Nanobody designs against Centromere protein M

The most distinctive residue of this site on Centromere protein M was a lysine, set in a strand whose backbone was available for pairing. A helix lay on one side of that strand and a loop on the other. Structures and changes in binding were all computed, and none was measured.

Target sequence: MAVLRPQDQLPGLNTATILLVGTEDALLQQLADSMLKEDCASDLKVHLAQSLPLPSNVTRPRIDLIVFVVNLHSKYSLQNVEESLRHVDAAFFLGKVGFLATGAGRDSHCSVHRNTVLRLAQAYRSPLLFCDLEVDSFRVSMAQRLVRMLQVCAGHVPGVSALNLLSLMGSSENPSAEGL

Starting nanobody: QVQLVETGGGLVQAGGSLRLSCAASGRTFSFYTMAWFRQAPGTEREFVALISSGGSTNYADSVKGRFVISRDNDKNMAYLQMNSLKSEDTAIYYCGASLIESYSGPGSKDFISYWGQGTQVTVSS

Co-folded model of the target and the binder:
């Protein structure tokens, strides 16, 4: 079983790598593009996967942060994320995993209740963020947040570790993410 | 920032072989996914092959088994060995470097951050 583990390869100087996992290929690509356009000191790379495990012929990549993207209008999206989580090394869940739910702002009935995703994120002790990724300004703002989270997880923020970030996101001072 | 220069294009007879080289300048070459695309007149640039920073490869179905992509991180080089060439392989071949790596299908030209100028490959019958 090809299990992703943090820091399996030594990073290059000042590099940070995020893995986005989800069935919404176009939204994942748009989010990746927005993250790569951010002006920051770190050298960023984005990996995109529809599901885990990664293909068996893939050399296990170094990943600093995994973000699972759930479309609230797709039970398949949720099921895909639930299955993929089984292939992630437990060490990632010490602040190197996040959940991003999209589709909450649409008029139509969501197939997936917000509370279902919240309970999933809580079960994995990981933050949950909400963002309607199809809206450009929301996506750009979320990309900025993800770049900051990634830099922390990669060790590029002095005095802050992924565990420190997770602790801070669990406090009453975490203003923008529901339950984070 | 990386600058890419392709070499090794030319005229070759069907059934022959050719090796394309892509020289990269700039820092952190080993961090990028490297890819080859090609474009025939009147068509869009199409994916040929990619090699991840970790050495994993992916190929378009039309070239699988005939083309081999490789890289030499010490020399900042990527290569495309093209064997059993067909007239359909005639195109301008472009080297690309990507900060996006997708595991869900063939490479997309939209993932490429930096392109070379291209090198012409012509396969004659």

Numbering runs sequentially along each chain rather than by an antibody scheme. The lysine was target K45, and CDR1, CDR2 and CDR3 all reached it. CDR3 also paired with the backbone of target V46 and L48. Each design was compared with the parent sequence, the best one up to that point. Mutations always refer to the nanobody, and target residues are marked as such.

Design 1. G54H changed a CDR2 glycine whose backbone bonded to target T59. In CDR3, L99Y and I100F enlarged residues lying against target L36, and S104Y replaced a serine bonded to the target Q50 backbone. The way I see it, the set was a large predicted loss for binding. No reliable bound structure emerged. The added rings may have crowded the interface, but none could be singled out.

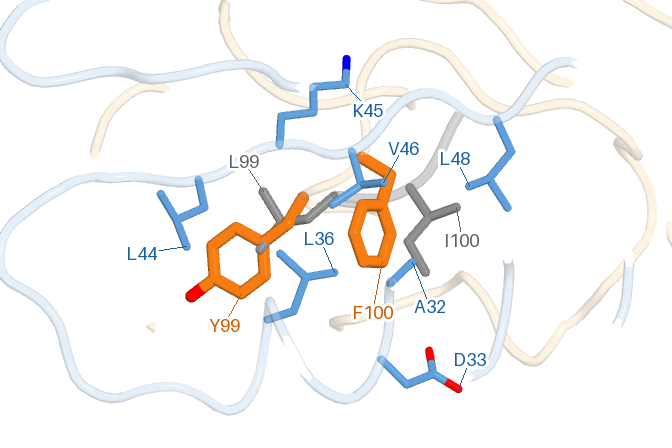
I100F and L99Y overlaid on the parent pose near target A32, L36 and V46, with old side chains gray, new ones orange and target residues blue. Here and below, any dashes link polar atoms that lie close in one sampled model; a bond that most other predictions lack is treated as absent in the text.

Design 2. F31P removed a CDR1 ring that rested on target T15 and D43 to K45. In CDR3, S104F replaced the partner of target Q50, while S102Y and D110Y changed residues that only brushed target L48 and Q29, respectively. The model said these mutations weakened the interface. Y102 and F104 spread over target Q29 and L48, but CDR2 lost its bonds to target T59, and T33 let go of target K45. The added surface apparently did not repay the lost contacts.

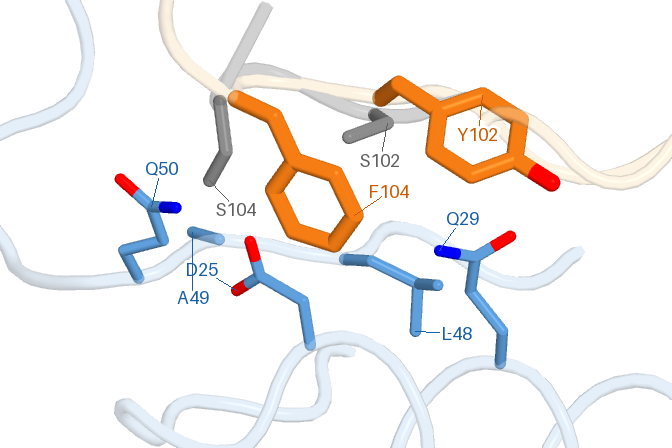
S104F and S102Y with target D25, Q29, L48 and Q50.

Design 3. T33L and S98D changed residues that bonded to and grazed target K45, respectively. S56D altered a CDR2 serine bonded to the backbone of target N57 and T59. Y103H shortened a CDR3 residue that bonded to target H47 and lay against target L54, P55 and V58. With these mutations, predicted affinity fell sharply. The complex could not be modelled convincingly. Plausibly, histidine covered the hydrophobic patch poorly, and leucine offered the lysine no hydrogen bond.

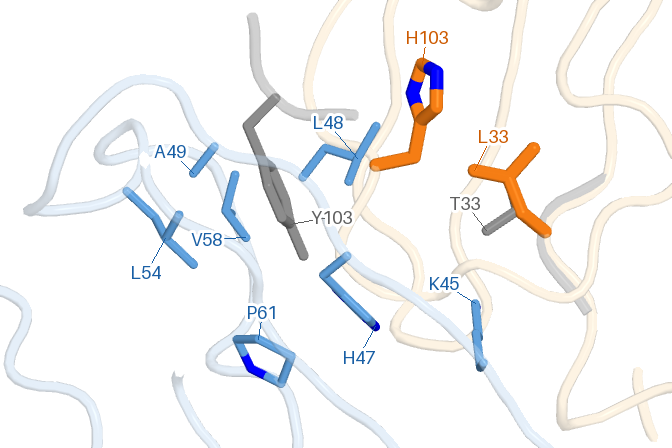
Y103H and T33L overlaid on the parent pose near target K45, H47, L54 and V58.

Design 4. T28N changed a CDR1 residue at the fringe of target D43, T33Q lengthened a partner of target K45, and L99Y enlarged the leucine against target L36. The combination was about neutral for predicted binding, and the parent sequence stayed. N28 bonded to target D43, while Q33 found no stable partner and S104 lost its bond. Y99 kept the leucine's contacts, suggesting that this position had room for a ring.

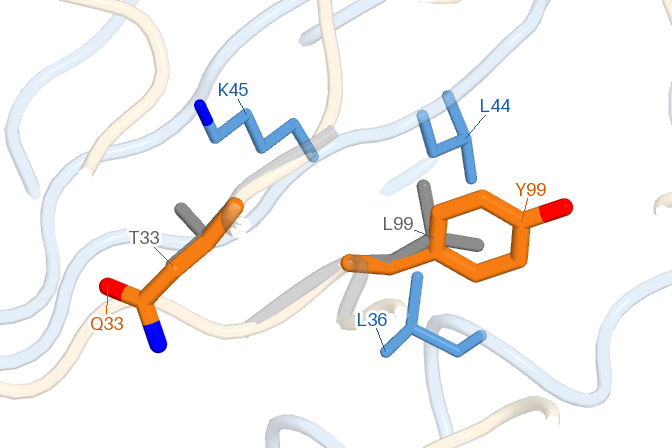
L99Y and T33Q with target L36, L44 and K45.

Design 5. G54Y replaced the glycine at target T59, and I100F the isoleucine nestled among target A32, L36 and L48. E101K reversed the CDR3 charge that formed a salt bridge with target K45. I read the prediction as a large loss for binding. No dependable pose was found. Repulsion between the lysines was a likely contributor, although either ring could also have interfered.

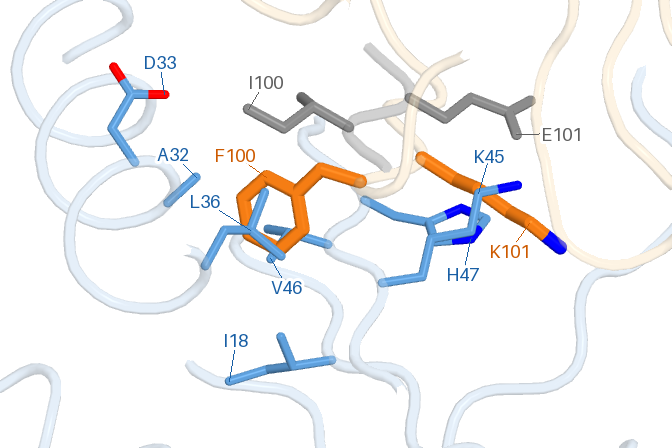
I100F and E101K overlaid on the parent pose near target A32, L36, K45 and H47.

Design 6. F31Y added a hydroxyl to the ring on target T15 and D43 to K45, G54N replaced the glycine bonded to target T59, and S102Y enlarged the serine near target L48. According to the model, the interface weakened greatly. Y102 leaned on target L48, but Y31 retained only target T15, and T33, N54 and S56 lacked the earlier hydrogen bonds. CDR1 and CDR2 seemed to have loosened together.

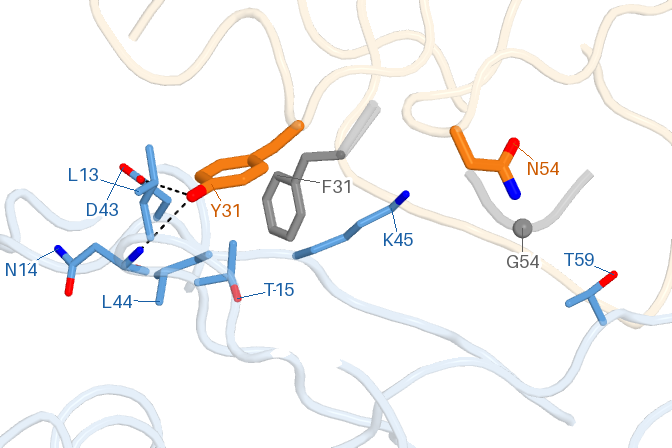
F31Y and G54N with target T15, D43, K45 and T59.

Design 7. F31I trimmed the same CDR1 ring, S56D changed the serine bonded to target N57 and T59, and D110R reversed a charge at the edge of target Q29. Predicted affinity rose, and this design became the parent sequence. I31 kept target T15 and the backbone bond to target K45. D56 lay against target V58 and bonded to both the backbone and side chain of target T59, while R110 bonded to target Q29. These gains probably outweighed the bonds lost from G54 and S104.

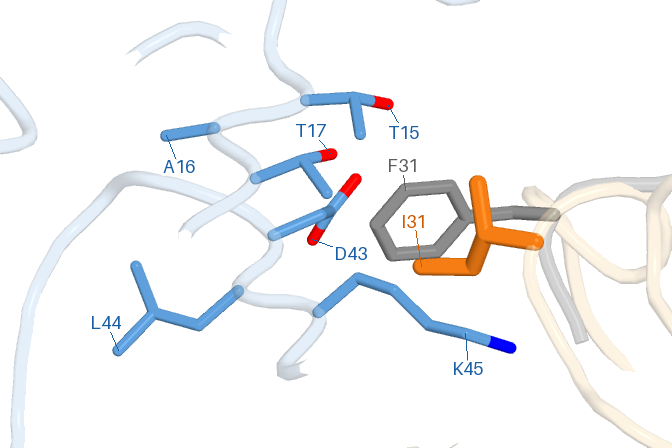
F31I with target T15, D43, L44 and K45.

Design 8. T33D put an acid in place of the threonine bonded to target K45. S104D changed a serine now only skimming target D25, L48 and Q50, and F111Y added a hydroxyl to the CDR3 ring on target Q29 and L48. The mutations were favorable for predicted binding and were carried forward. D33 formed a salt bridge with target K45, D104 restored the bond to the target Q50 backbone, and Y111 kept the ring's contacts. The acids, each meeting a suitable donor, were the likeliest explanation.

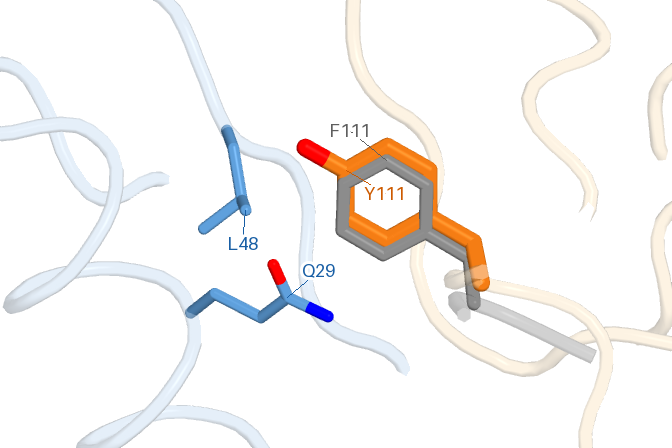
F111Y with target Q29 and L48.

Design 9. S102F enlarged the serine near target L48, R110Y removed the arginine bonded to target Q29, and Y111V shrank the ring on target Q29 and L48. To my eye, the modelled result was a loss for binding. F102 reached target D25, L48 and Q50, but Y110 made no lasting contact, V111 scarcely reached the target, and D56 lost much of its hold. One new ring apparently could not replace the contacts of positions 110 and 111.

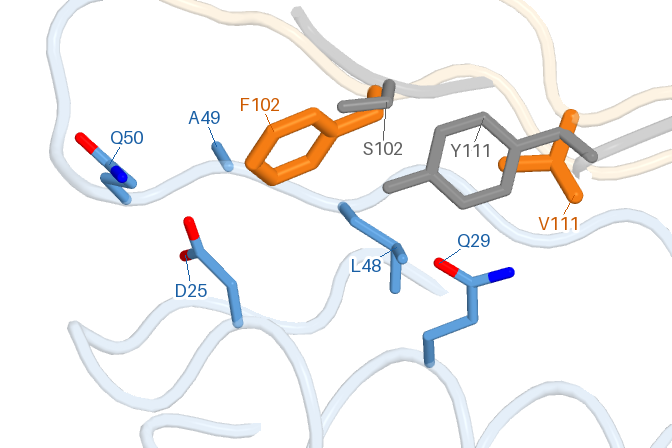
S102F and Y111V with target D25, Q29, L48 and Q50.

Design 10. T28G removed a side chain that, in this parent sequence, bonded to target D43. S52T in CDR2 and G105N and S113G in CDR3 changed residues with no persistent target contact. The model indicated a stronger interface, and this became the parent sequence. G28 hardly met target D43, and the other new residues stayed clear of the target. The contacts at these positions did not explain the gain; altered loop conformation was one possibility.

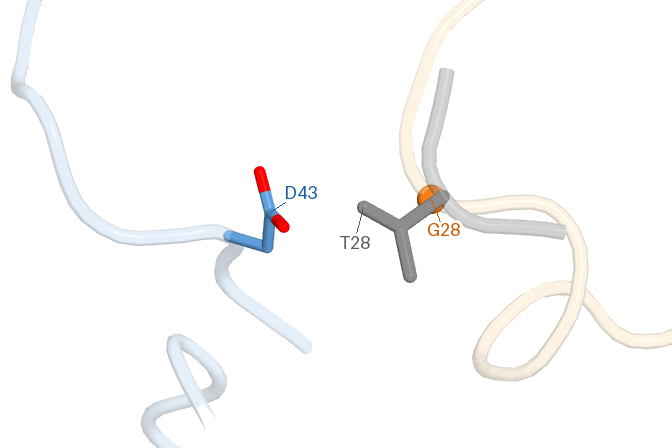
T28G with target D43.

Design 11. R27M removed a CDR1 arginine that now formed a salt bridge with target D43 and bonded to the target A41 backbone. D56V and D104F replaced the acids bonded to target T59 and Q50. Computed affinity fell with these mutations. M27 disengaged and V56 touched only target N57, while F104 settled against target D25, L28 and L48 to Q50. As in design 2, a well-surrounded phenylalanine did not seem to offset polar bonds lost.

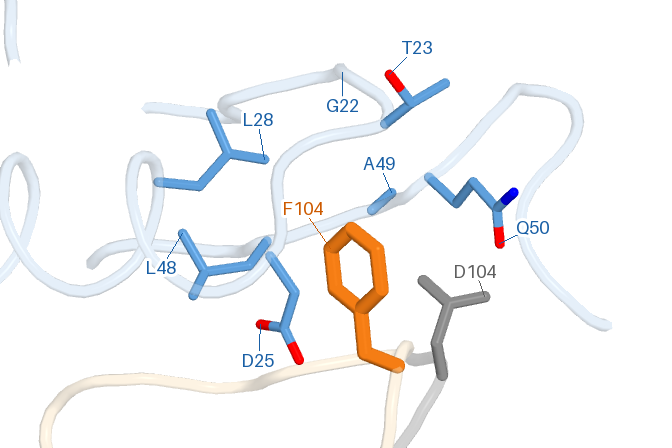
D104F with target D25, L28, L48 and Q50.

Design 12. S53N changed a CDR2 serine bonded to target K45, L99Y the leucine on target L36, and S102M the serine near target L48. R110P removed an arginine that now held target D25 by a salt bridge as well as bonding to target Q29. The set was predicted to be strongly unfavorable for binding. No trustworthy complex resulted. Since design 4 had accommodated Y99, I suspected the others more, particularly proline, which lacks a backbone NH and restricts loop shape.

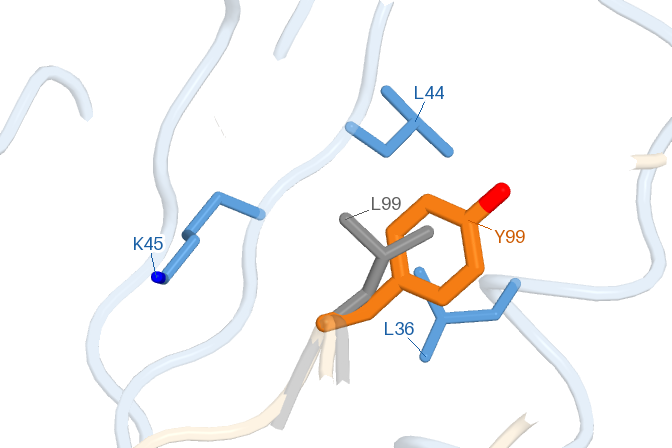
L99Y with target L36, L44 and K45.

Design 13. L99V, I100Y and E101R rewrote the CDR3 stretch that covered target L36, paired with the strand and bridged to target K45. R110N shortened the partner of target D25 and Q29. I took the prediction as a large loss for binding. The nanobody shifted: Y100 moved to target H47, L54 and V58, R101 bridged to target D25, and S53 released target K45. The reversed charge may have favored this different, poorer strand register.

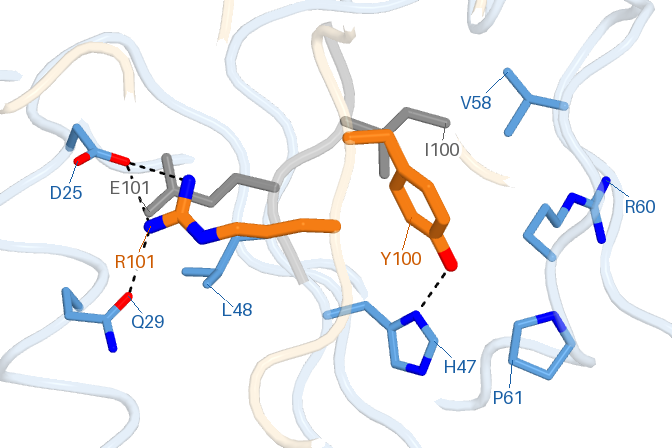
I100Y and E101R near target D25, Q29, H47 and V58, with the parent overlaid on the new pose.

Design 14. D56S and R110S put serines in place of the residues holding target T59 and target D25 and Q29, while Y111F removed the hydroxyl from the ring on target Q29 and L48. The model left the interface about as strong as before, and the parent sequence was retained. S56 only grazed target N57, but S110 still bonded to target Q29 and F111 kept the ring's contacts. The target T59 bonds and D25 salt bridge therefore looked dispensable in this combination.

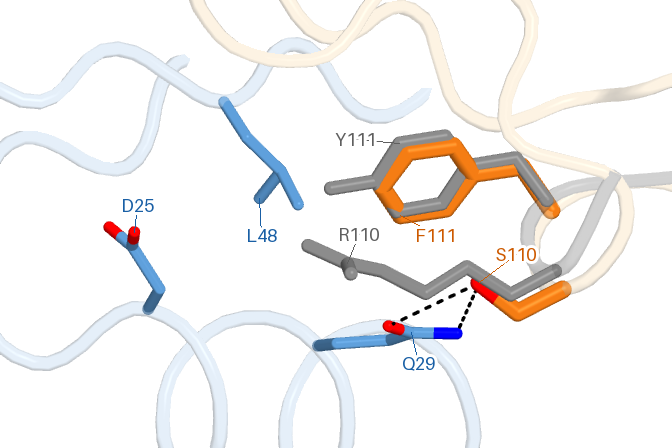
R110S and Y111F with target D25, Q29 and L48.

Design 15. R27N removed the salt bridge to target D43, S53E changed a partner of target K45, and S102Y enlarged the serine near target L48. Y103G deleted the ring against target H47, L54, P55 and V58. Expected affinity dropped steeply. The model gave no credible binding arrangement. An emptied hydrophobic patch and a more flexible CDR3 were plausible causes, though not isolated ones.

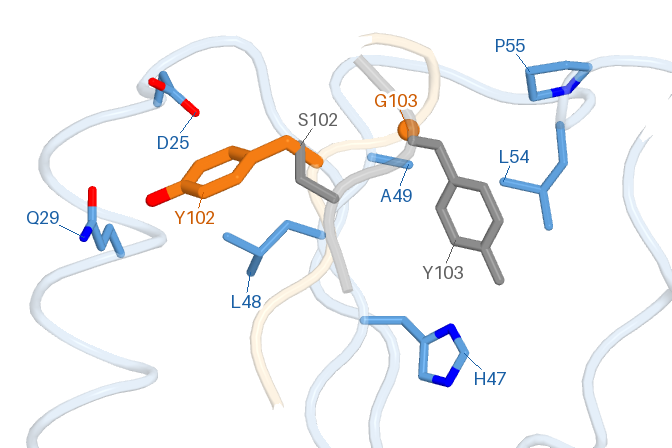
Y103G and S102Y overlaid on the parent pose near target H47, L48, L54 and P55.

Design 16. D56L and D104H replaced the acids bonded to target T59 and Q50, and I100K put a charge among target A32, L36 and L48. These mutations were unfavorable for predicted binding. K100 kept those neighbors and added a salt bridge to target D33, and H104 kept the backbone bond. However, L56 made only glancing contact and R110 lost its bonds to target Q29. Those losses, or a charge beside hydrophobic surface, may have outweighed the new bridge.

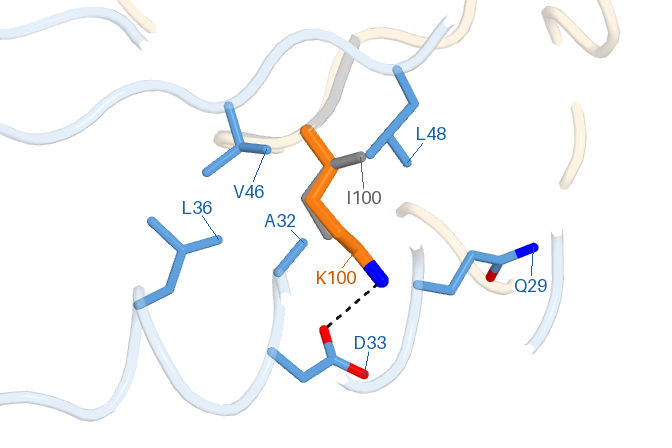
I100K with target A32, D33, L36 and L48.

Design 10 was the best overall, with a confidently modelled interface and far better predicted binding than the start. It carried T28G, F31I, T33D, S52T, S56D, S104D, G105N, D110R, F111Y and S113G.

Final sequence: QVQLVETGGGLVQAGGSLRLSCAASGRGFSIYDMAWFRQAPGTEREFVALITSGGDTNYADSVKGRFVISRDNDKNMAYLQMNSLKSEDTAIYYCGASLIESYDNPGSKRYIGYWGQGTQVTVSS

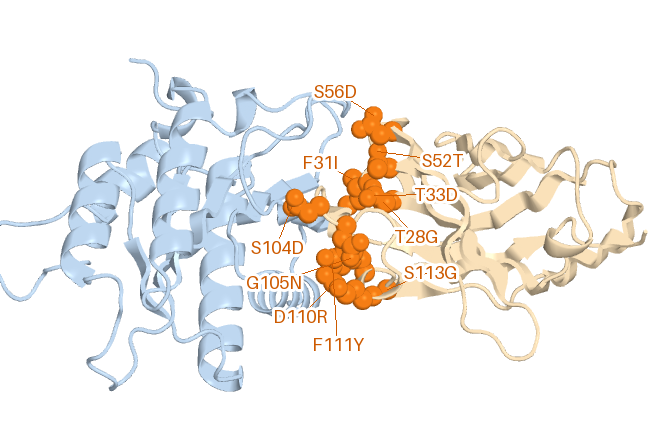
The final complex, with the target pale blue, the nanobody pale orange and side chains that differ from the start as orange spheres.

Because mutations came in groups, preferences at single positions remained inferences. The predictions favored a CDR3 paired with target V46 and L48, with aliphatic I100 against target A32, L36 and L48, and aromatic Y103 against target H47, L54, P55 and V58. Around target K45 they favored acidic D33 and E101, the hydroxyl of S53 and a backbone bond from I31. Position 99 accepted leucine or tyrosine, and position 111 phenylalanine or tyrosine.

At the rim, they favored R27 opposite target D43, aspartate at 104 for the target Q50 backbone, and a hydrogen-bonding side chain at 110 for target Q29. Position 56 suited aspartate or serine better than a hydrophobic residue. The changes to avoid, by these predictions, were a positive charge at 101, a smaller residue at 103 or 111, replacement of G54 or I100, and added rings at 102 or 104, whose extra contacts never came with a better design.